# Exploring an antibody interface with a DUF982 protein

The target is a DUF982 domain-containing protein from *Rhizobium tubonense*: MQEQNRPSLIFTARKSLWRWEIKRMLSDMDWSRGIYVSTTGAEVFQLIDNTRSALKLLMNAWPVSDGRQFVNAMVLCQSVLDGQLDPDRARDAFIEAAWEANVVVRERAKSHP

The starting binder is an antibody Fv: VH: QVQLVQSGAEVKKPGSSVKVSCKASGGRIATLLISWVRQAPGQGLEWMGWIYAVLDMKNYAQKFQGRVIITADESSNTAYMELNSLKSEDTAVYYCAKINMYYKIPGDKYLTFALDIWGQGTMVTVSS VL: DIVLTQTPLSLPVSLGDQASISCRSSQSLLDSNGSTFLHWYLQKPGQSPKLLIYKASNRASGVPDRFSGSGSGTDFTLKISRVEAEDLGVYFCSQARTRRSTTFGAGTKLELK

Structure prediction before any mutation:
Amino acid sequence: MQEQNRPSLIFTARKSLWRWEIKRMLSDMDWSRGIYVSTTGAEVFQLIDNTRSALKLLMNAWPVSDGRQFVNAMVLCQSVLDGQLDPDRARDAFIEAAWEANVVVRERAKSHP
Amino acid sequence: QVQLVQSGAEVKKPGSSVKVSCKASGGRIATLLISWVRQAPGQGLEWMGWIYAVLDMKNYAQKFQGRVIITADESSNTAYMELNSLKSEDTAVYYCAKINMYYKIPGDKYLTFALDIWGQGTMVTVSS
Amino acid sequence: DIVLTQTPLSLPVSLGDQASISCRSSQSLLDSNGSTFLHWYLQKPGQSPKLLIYKASNRASGVPDRFSGSGSGTDFTLKISRVEAEDLGVYFCSQARTRRSTTFGAGTKLELK
């Protein structure tokens, strides 16, 4: 199990090694609590629970092309991708960008205490 | 301190394909926004497309749609540009370059999207 | 599609001259935040292009003070206050207004008389 942290020496399966490296990278960007977001005026919601998904939404499908909070969210998300910032700081910036753009945000309710 | 080092020159026949590599150091290829630009001899710069592998995003210039495939391999820290169905007009130097999304400067945090780090270029010659 | 027109295409100079290069965009490169997505590159003979000026007027790291950029919206100028031999080459403007693509001007060759 701990030997899996040196994948360059383990030649068991290239496909499995690649997926492990991707999964590890993605988990470094997880938020402590996800949020539901709708760019369609509360008609269709999607769960955003990590910095990668947030930045993808900002780059691909954001309803405005600019804005102070939009730019700040882009910058902080990139800082998380660079390993320089706590993912939850990008979460906070993303929420502010959503408020700026009139994107509907709902906090994910806890399932149980 | 990010550096991009490209594969060596290639000579190709018409109708074949070429795959140029761009290896990153000082940063992870998956989190770099990598653009490909070519320059025919004596000509200007022509943007081909970009990849942002961590987001699984790509965009190709319309001229190259259907002929270009841009990929990244995170295990080798290398981006690739493959151009198919080569013609003599594809003779050019092919560059990879990192897009910088923003600069930190006092009083200015706005987006930039400039090509701030370039590879050394790869000459591809297409001749019979 | 945004078209960049550079003038002149060739600019013969003597060392020590002032030089001025124009780039005109078919559409405004200014966003609602006041950011201008116009950049300048210098390609010296036998070398890769190098970022010179970003966002119309900001010098990239290591670029001498004799280079200055100006302009707004659609009309942009790169000036060299005193041309040195190391400044010779081809100058390209570029734009990234939509963040999804890049286009380049045709280039201006700065060369000795």

The site is mostly helical. It offers a hydrophobic surface (L55, M59, F70, V71, M74, V75, L81), polar neighbours (R52, K56, N60, R68, Q78) and a loop carrying W62 and D66.

Binder residues carry HC or LC for heavy or light chain, and unprefixed residues are the target's. Numbering runs sequentially along each chain. All structures and outcomes here are computed, and would need experiments to confirm them.

## HC L55M, LC S32N

HC L55 rests against R52, L55 and K56, with a backbone hydrogen bond to K56. LC S32 hydrogen-bonds to D66. Is this mutant affinity-enhancing, affinity-reducing or neutral?

Result: Predicted to be affinity-reducing.

HC M55 reaches L81 but loses K56, while LC N32 keeps a backbone bond to D66. Releasing K56 may be the cost.

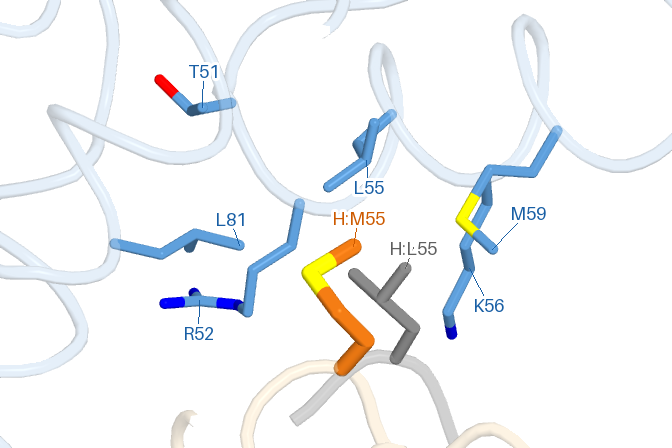
HC L55M near target R52, K56 and L81, with the old side chain gray, the new orange and the target blue. Each close-up shows one of several predicted models, with close polar atoms joined by dashes; only those that persist from model to model count as bonds in the text.

## HC V54I, LC T98L

HC V54 touches R52 and L81, whereas LC T98 has no lasting contact. Should this count as a gain-of-binding mutant?

Result: Yes, it gains predicted binding and becomes the working design.

HC I54 keeps L81 and forms a backbone bond to R52. LC L98 meets M59, plausibly burying more hydrophobic surface.

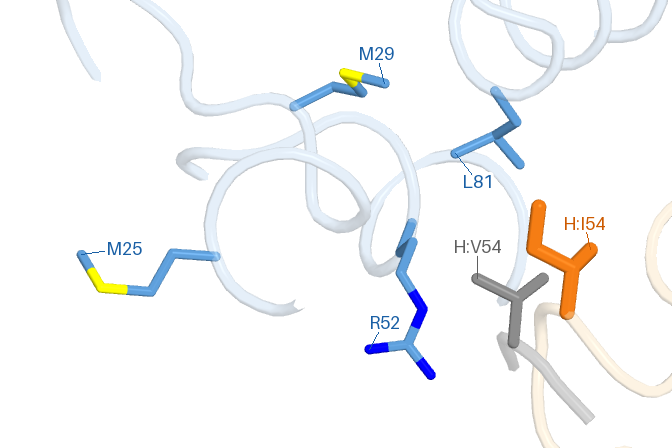
HC V54I beside target R52 and L81.

## HC I54M, HC M57H, HC L111I, LC S32T

HC I54 contacts R52 and L81, HC M57 spans K56, M59 and N60, and HC L111 covers F70 and V71. LC S32 grazes D66. Would these replacements make the binder better?

Result: Probably not; it looks far worse.

No reliable pose emerges, so the cause is uncertain. Reshaping several hydrophobic contacts together may spoil the fit.

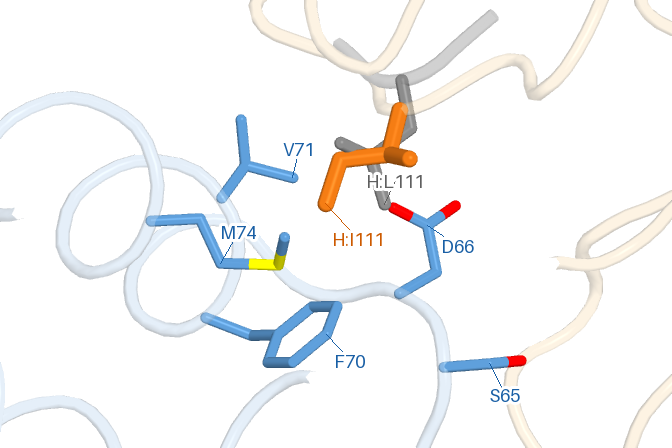
HC L111I beside target F70, V71 and M74.

## HC T31H, HC L55S, HC Y102S, LC N33Q

HC T31 hydrogen-bonds to D82, and LC N33 to D66. HC L55 lies against R52, L55 and K56, and HC Y102 against V75. Do these replacements affect binding?

Result: They seem to: predicted binding weakens sharply.

The mutant cannot be placed with confidence. Small, polar serines probably leave hydrophobic surface uncovered.

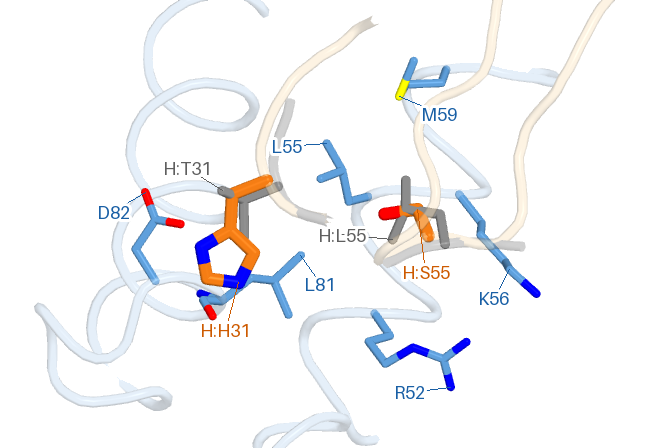
HC L55S and HC T31H, overlaid on the earlier pose, near target L55, K56 and D82.

## HC Y52K, HC M57L, HC D108E, HC K109Y

HC Y52 touches L55, M59 and Q78, and HC M57 spans K56, M59 and N60. HC D108 forms a salt bridge with R68, while HC K109 contacts N72 and V75. Does affinity rise, fall or hold?

Result: It is predicted to rise, making this the working design.

HC K52 retains M59 and the Q78 hydrogen bond, HC L57 and HC E108 keep their predecessors' partners, and HC Y109 covers V75. Such similar contacts leave the gain unexplained.

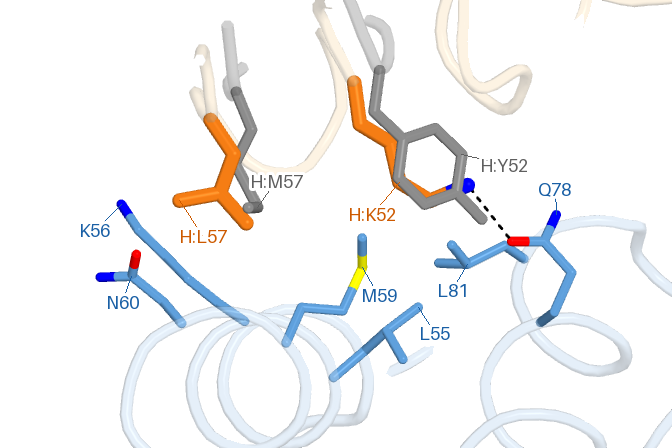
HC Y52K and HC M57L around target M59, N60 and Q78.

## HC L55M, HC Y102R, HC Y109R, LC R99G

HC L55 holds R52, L55 and K56, and both tyrosines touch V75. LC R99 hydrogen-bonds to the backbone of W62 and V64. Is this a gain-of-binding mutant?

Result: No, it is predicted to lose binding heavily.

There is no dependable pose to inspect, but glycine cannot supply arginine's side-chain hydrogen bonds, which may contribute.

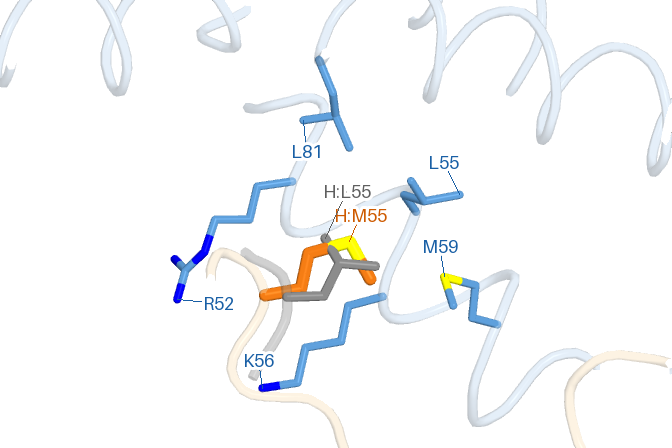
HC L55M beside target R52, L55 and K56.

## HC L57F, HC Y109R

HC L57 lies across K56, M59 and N60, and HC Y109 sits on V75. Would this pair improve the binder?

Result: Probably not; it looks worse.

HC R109 keeps V75 and hydrogen-bonds to N72, but HC F57 loses K56. A rigid ring may follow this helix less well than leucine.

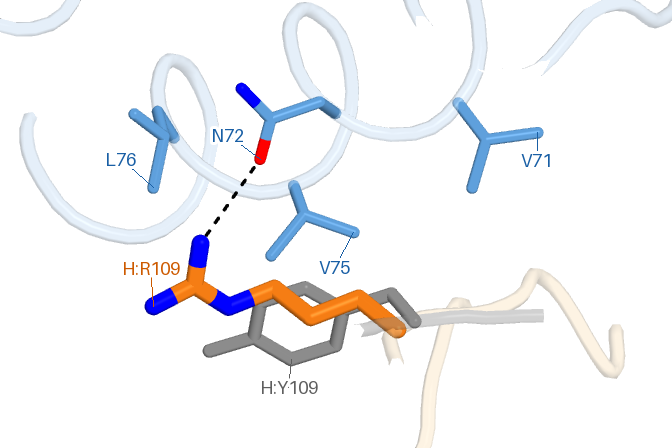
HC Y109R near target N72 and V75.

## HC L55F, HC Y102I, LC N33H, LC L98W

HC L55 meets R52, L55 and K56, while HC Y102 meets V75 and Q78. LC N33 skims D66 through R68, and LC L98 touches M59 and F70. Does binding change?

Result: It seems to: modelled binding weakens greatly.

HC F55 loses the K56 backbone bond, HC I102 loses Q78, and LC W98 loses F70 while bonding to M59's backbone. LC H33 only brushes D66. The larger rings may crowd each other around M59.

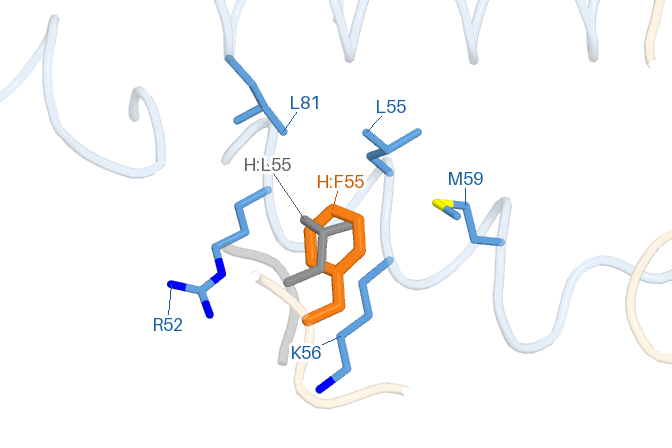
HC L55F near target K56 and M59.

## HC L33R, HC K52Y

Both old residues touch M59, and HC K52 hydrogen-bonds to Q78. Is this mutant enhancing, reducing or neutral?

Result: Predicted to be strongly affinity-reducing.

HC Y52 recovers its original contacts, and HC R33 lies on M59. Tyrosine was workable earlier, so placing arginine's charge against methionine is the likelier problem.

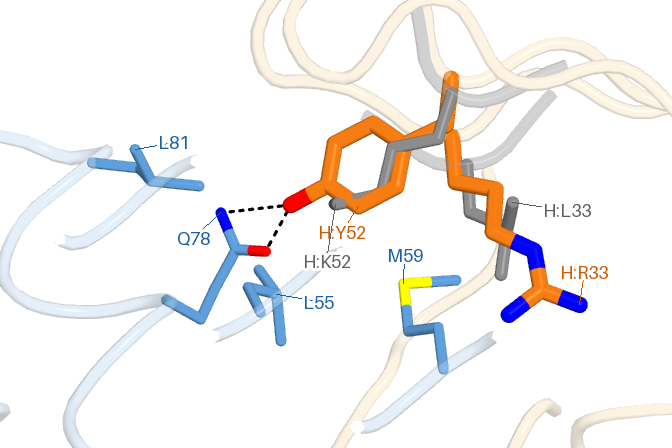
HC K52Y and HC L33R around target M59 and Q78.

## HC P106G, LC N33R

HC P106 makes no persistent contact, and LC N33 only skims D66, G67 and R68. Should this be considered a gain in binding?

Result: Yes, computed binding improves, and this becomes the working design.

HC G106 also stays clear of the target, while LC R33 lies against R68 despite their like charges. Arginines can stack, and glycine may relax the loop, but the contacts establish neither explanation.

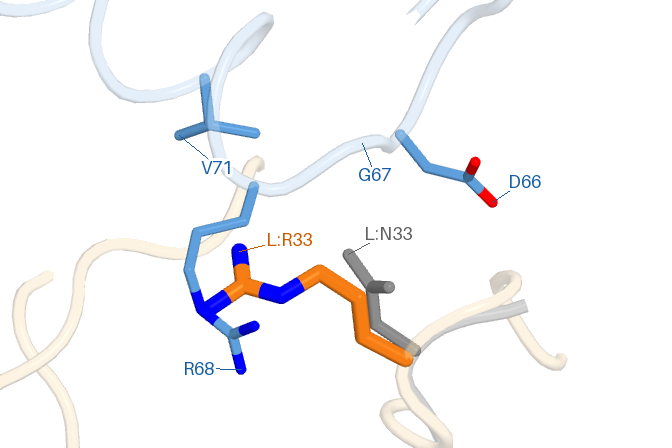
LC N33R beside target D66 and R68.

## HC L33V, HC Y102T

HC L33 touches M59, and HC Y102 covers V75 and Q78. Would smaller side chains make the binder better?

Result: Probably not; it looks about the same, and the working design stays.

HC T102 keeps only V75. HC V33 leaves M59, but HC W50 picks it up, perhaps compensating.

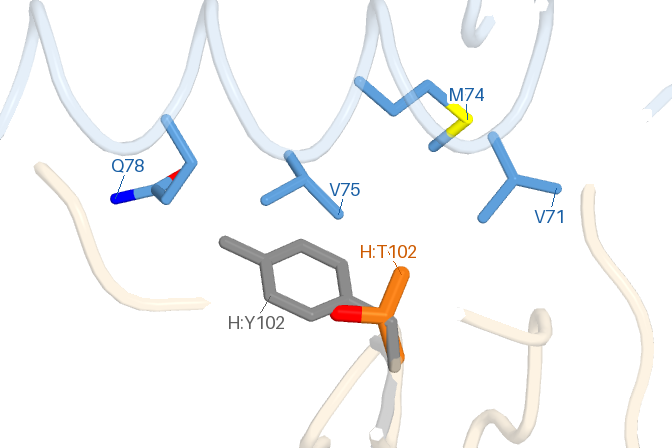
HC Y102T near target V75 and Q78.

## HC Y102G, HC Y109L

Both tyrosines rest on V75, and HC Y102 also reaches Q78. Does replacing them affect binding?

Result: It seems to: predicted binding weakens.

HC L109 contacts N72 and V75, but HC G102 scarcely reaches V75. Since threonine was tolerated, this position may need at least a small side chain.

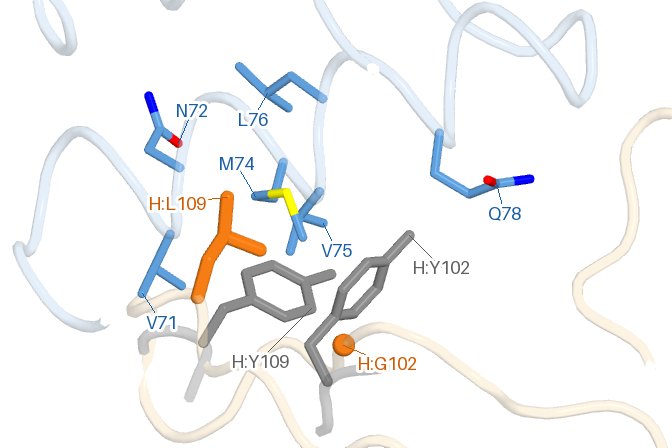
HC Y109L and HC Y102G around target N72, V75 and Q78.

## HC R28G, HC L55E, HC Y109I, LC R99L

HC R28 grazes L81, HC L55 holds R52, L55 and K56, and HC Y109 covers V75. LC R99 contacts N60 and W62's backbone. How should this mutant's effect on affinity be classified?

Result: As a large predicted reduction.

No trustworthy pose appears. Burying glutamate against L55 and removing the W62 bond are possible causes.

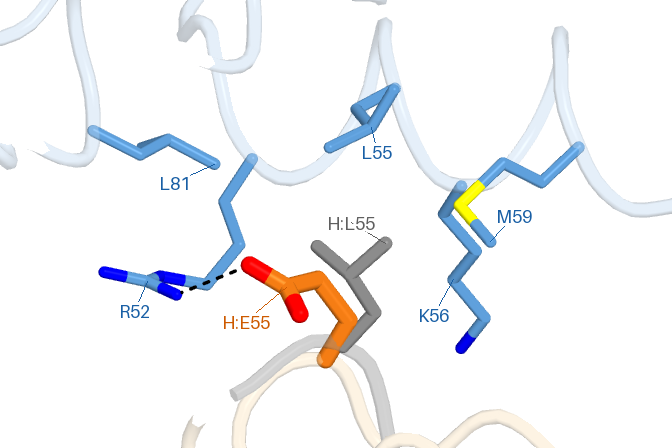
HC L55E near target R52, L55 and K56.

## HC D56T, LC D31K

HC D56 brushes K56, and LC D31 sits against the similarly charged D66. Does this mutant gain binding?

Result: No, predicted binding is roughly unchanged, so neither replacement is kept.

HC T56 still brushes K56, and LC K31 finds no steady partner. Lost packing may offset any relief from repulsion.

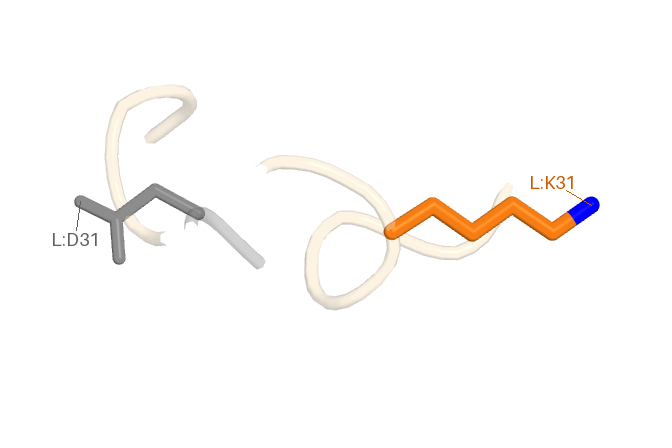
LC D31K, with the old binder overlaid on the new pose and no target residue close enough to draw.

## HC K52E, HC L55I

HC K52 contacts M59 and Q78, while HC L55 meets R52, L55 and K56. Would this make a better binder?

Result: Probably not; it looks worse.

HC E52 keeps the Q78 bond but leaves M59, and HC I55 keeps its packing but loses the K56 backbone bond. Either loss could matter.

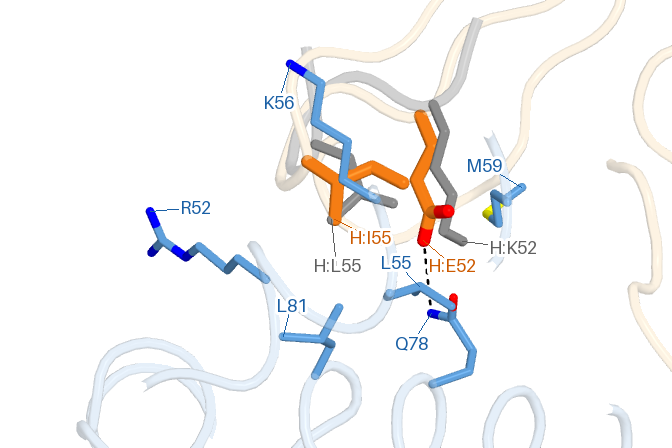
HC L55I and HC K52E near target K56, M59 and Q78.

## What this target wants

The best design combines HC Y52K, V54I, M57L, P106G, D108E and K109Y with LC N33R and T98L. It is predicted to bind far better than the start, with a confidently modelled interface.

Its sequence is: VH: QVQLVQSGAEVKKPGSSVKVSCKASGGRIATLLISWVRQAPGQGLEWMGWIKAILDLKNYAQKFQGRVIITADESSNTAYMELNSLKSEDTAVYYCAKINMYYKIGGEYYLTFALDIWGQGTMVTVSS VL: DIVLTQTPLSLPVSLGDQASISCRSSQSLLDSRGSTFLHWYLQKPGQSPKLLIYKASNRASGVPDRFSGSGSGTDFTLKISRVEAEDLGVYFCSQARLRRSTTFGAGTKLELK

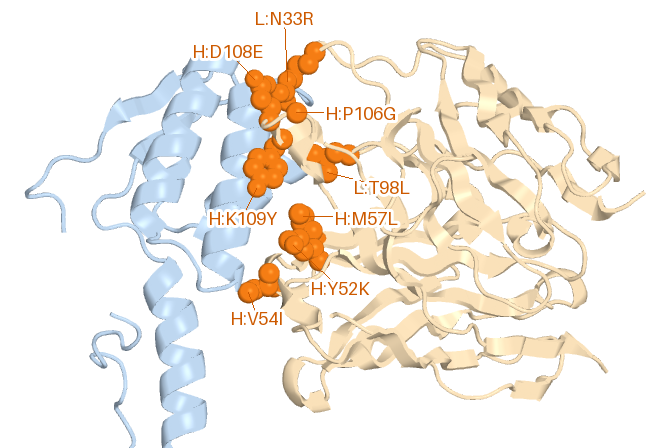
The final complex, with the target pale blue, the binder pale orange and changed side chains as orange spheres.

Replacements always came in groups, so lessons about single positions are inferences. The predictions favor aliphatic side chains around R52 and M59: isoleucine at HC 54 and leucine at HC 55, HC 57 and LC 98. Every mutant that replaced HC L55 fared worse.

Along the V75 helix, they favor HC L111 and HC Y109 for packing, tyrosine or threonine at HC 102, and HC K52 linking Q78 with M59. At the polar edge, they favor an acidic HC 108 opposite R68, with LC R33 alongside, and LC R99 bonding to W62's backbone.

They argue against arginine at HC 33, glycine at HC 102, bulky rings in place of the leucines near M59, and disturbing several central hydrophobic contacts at once.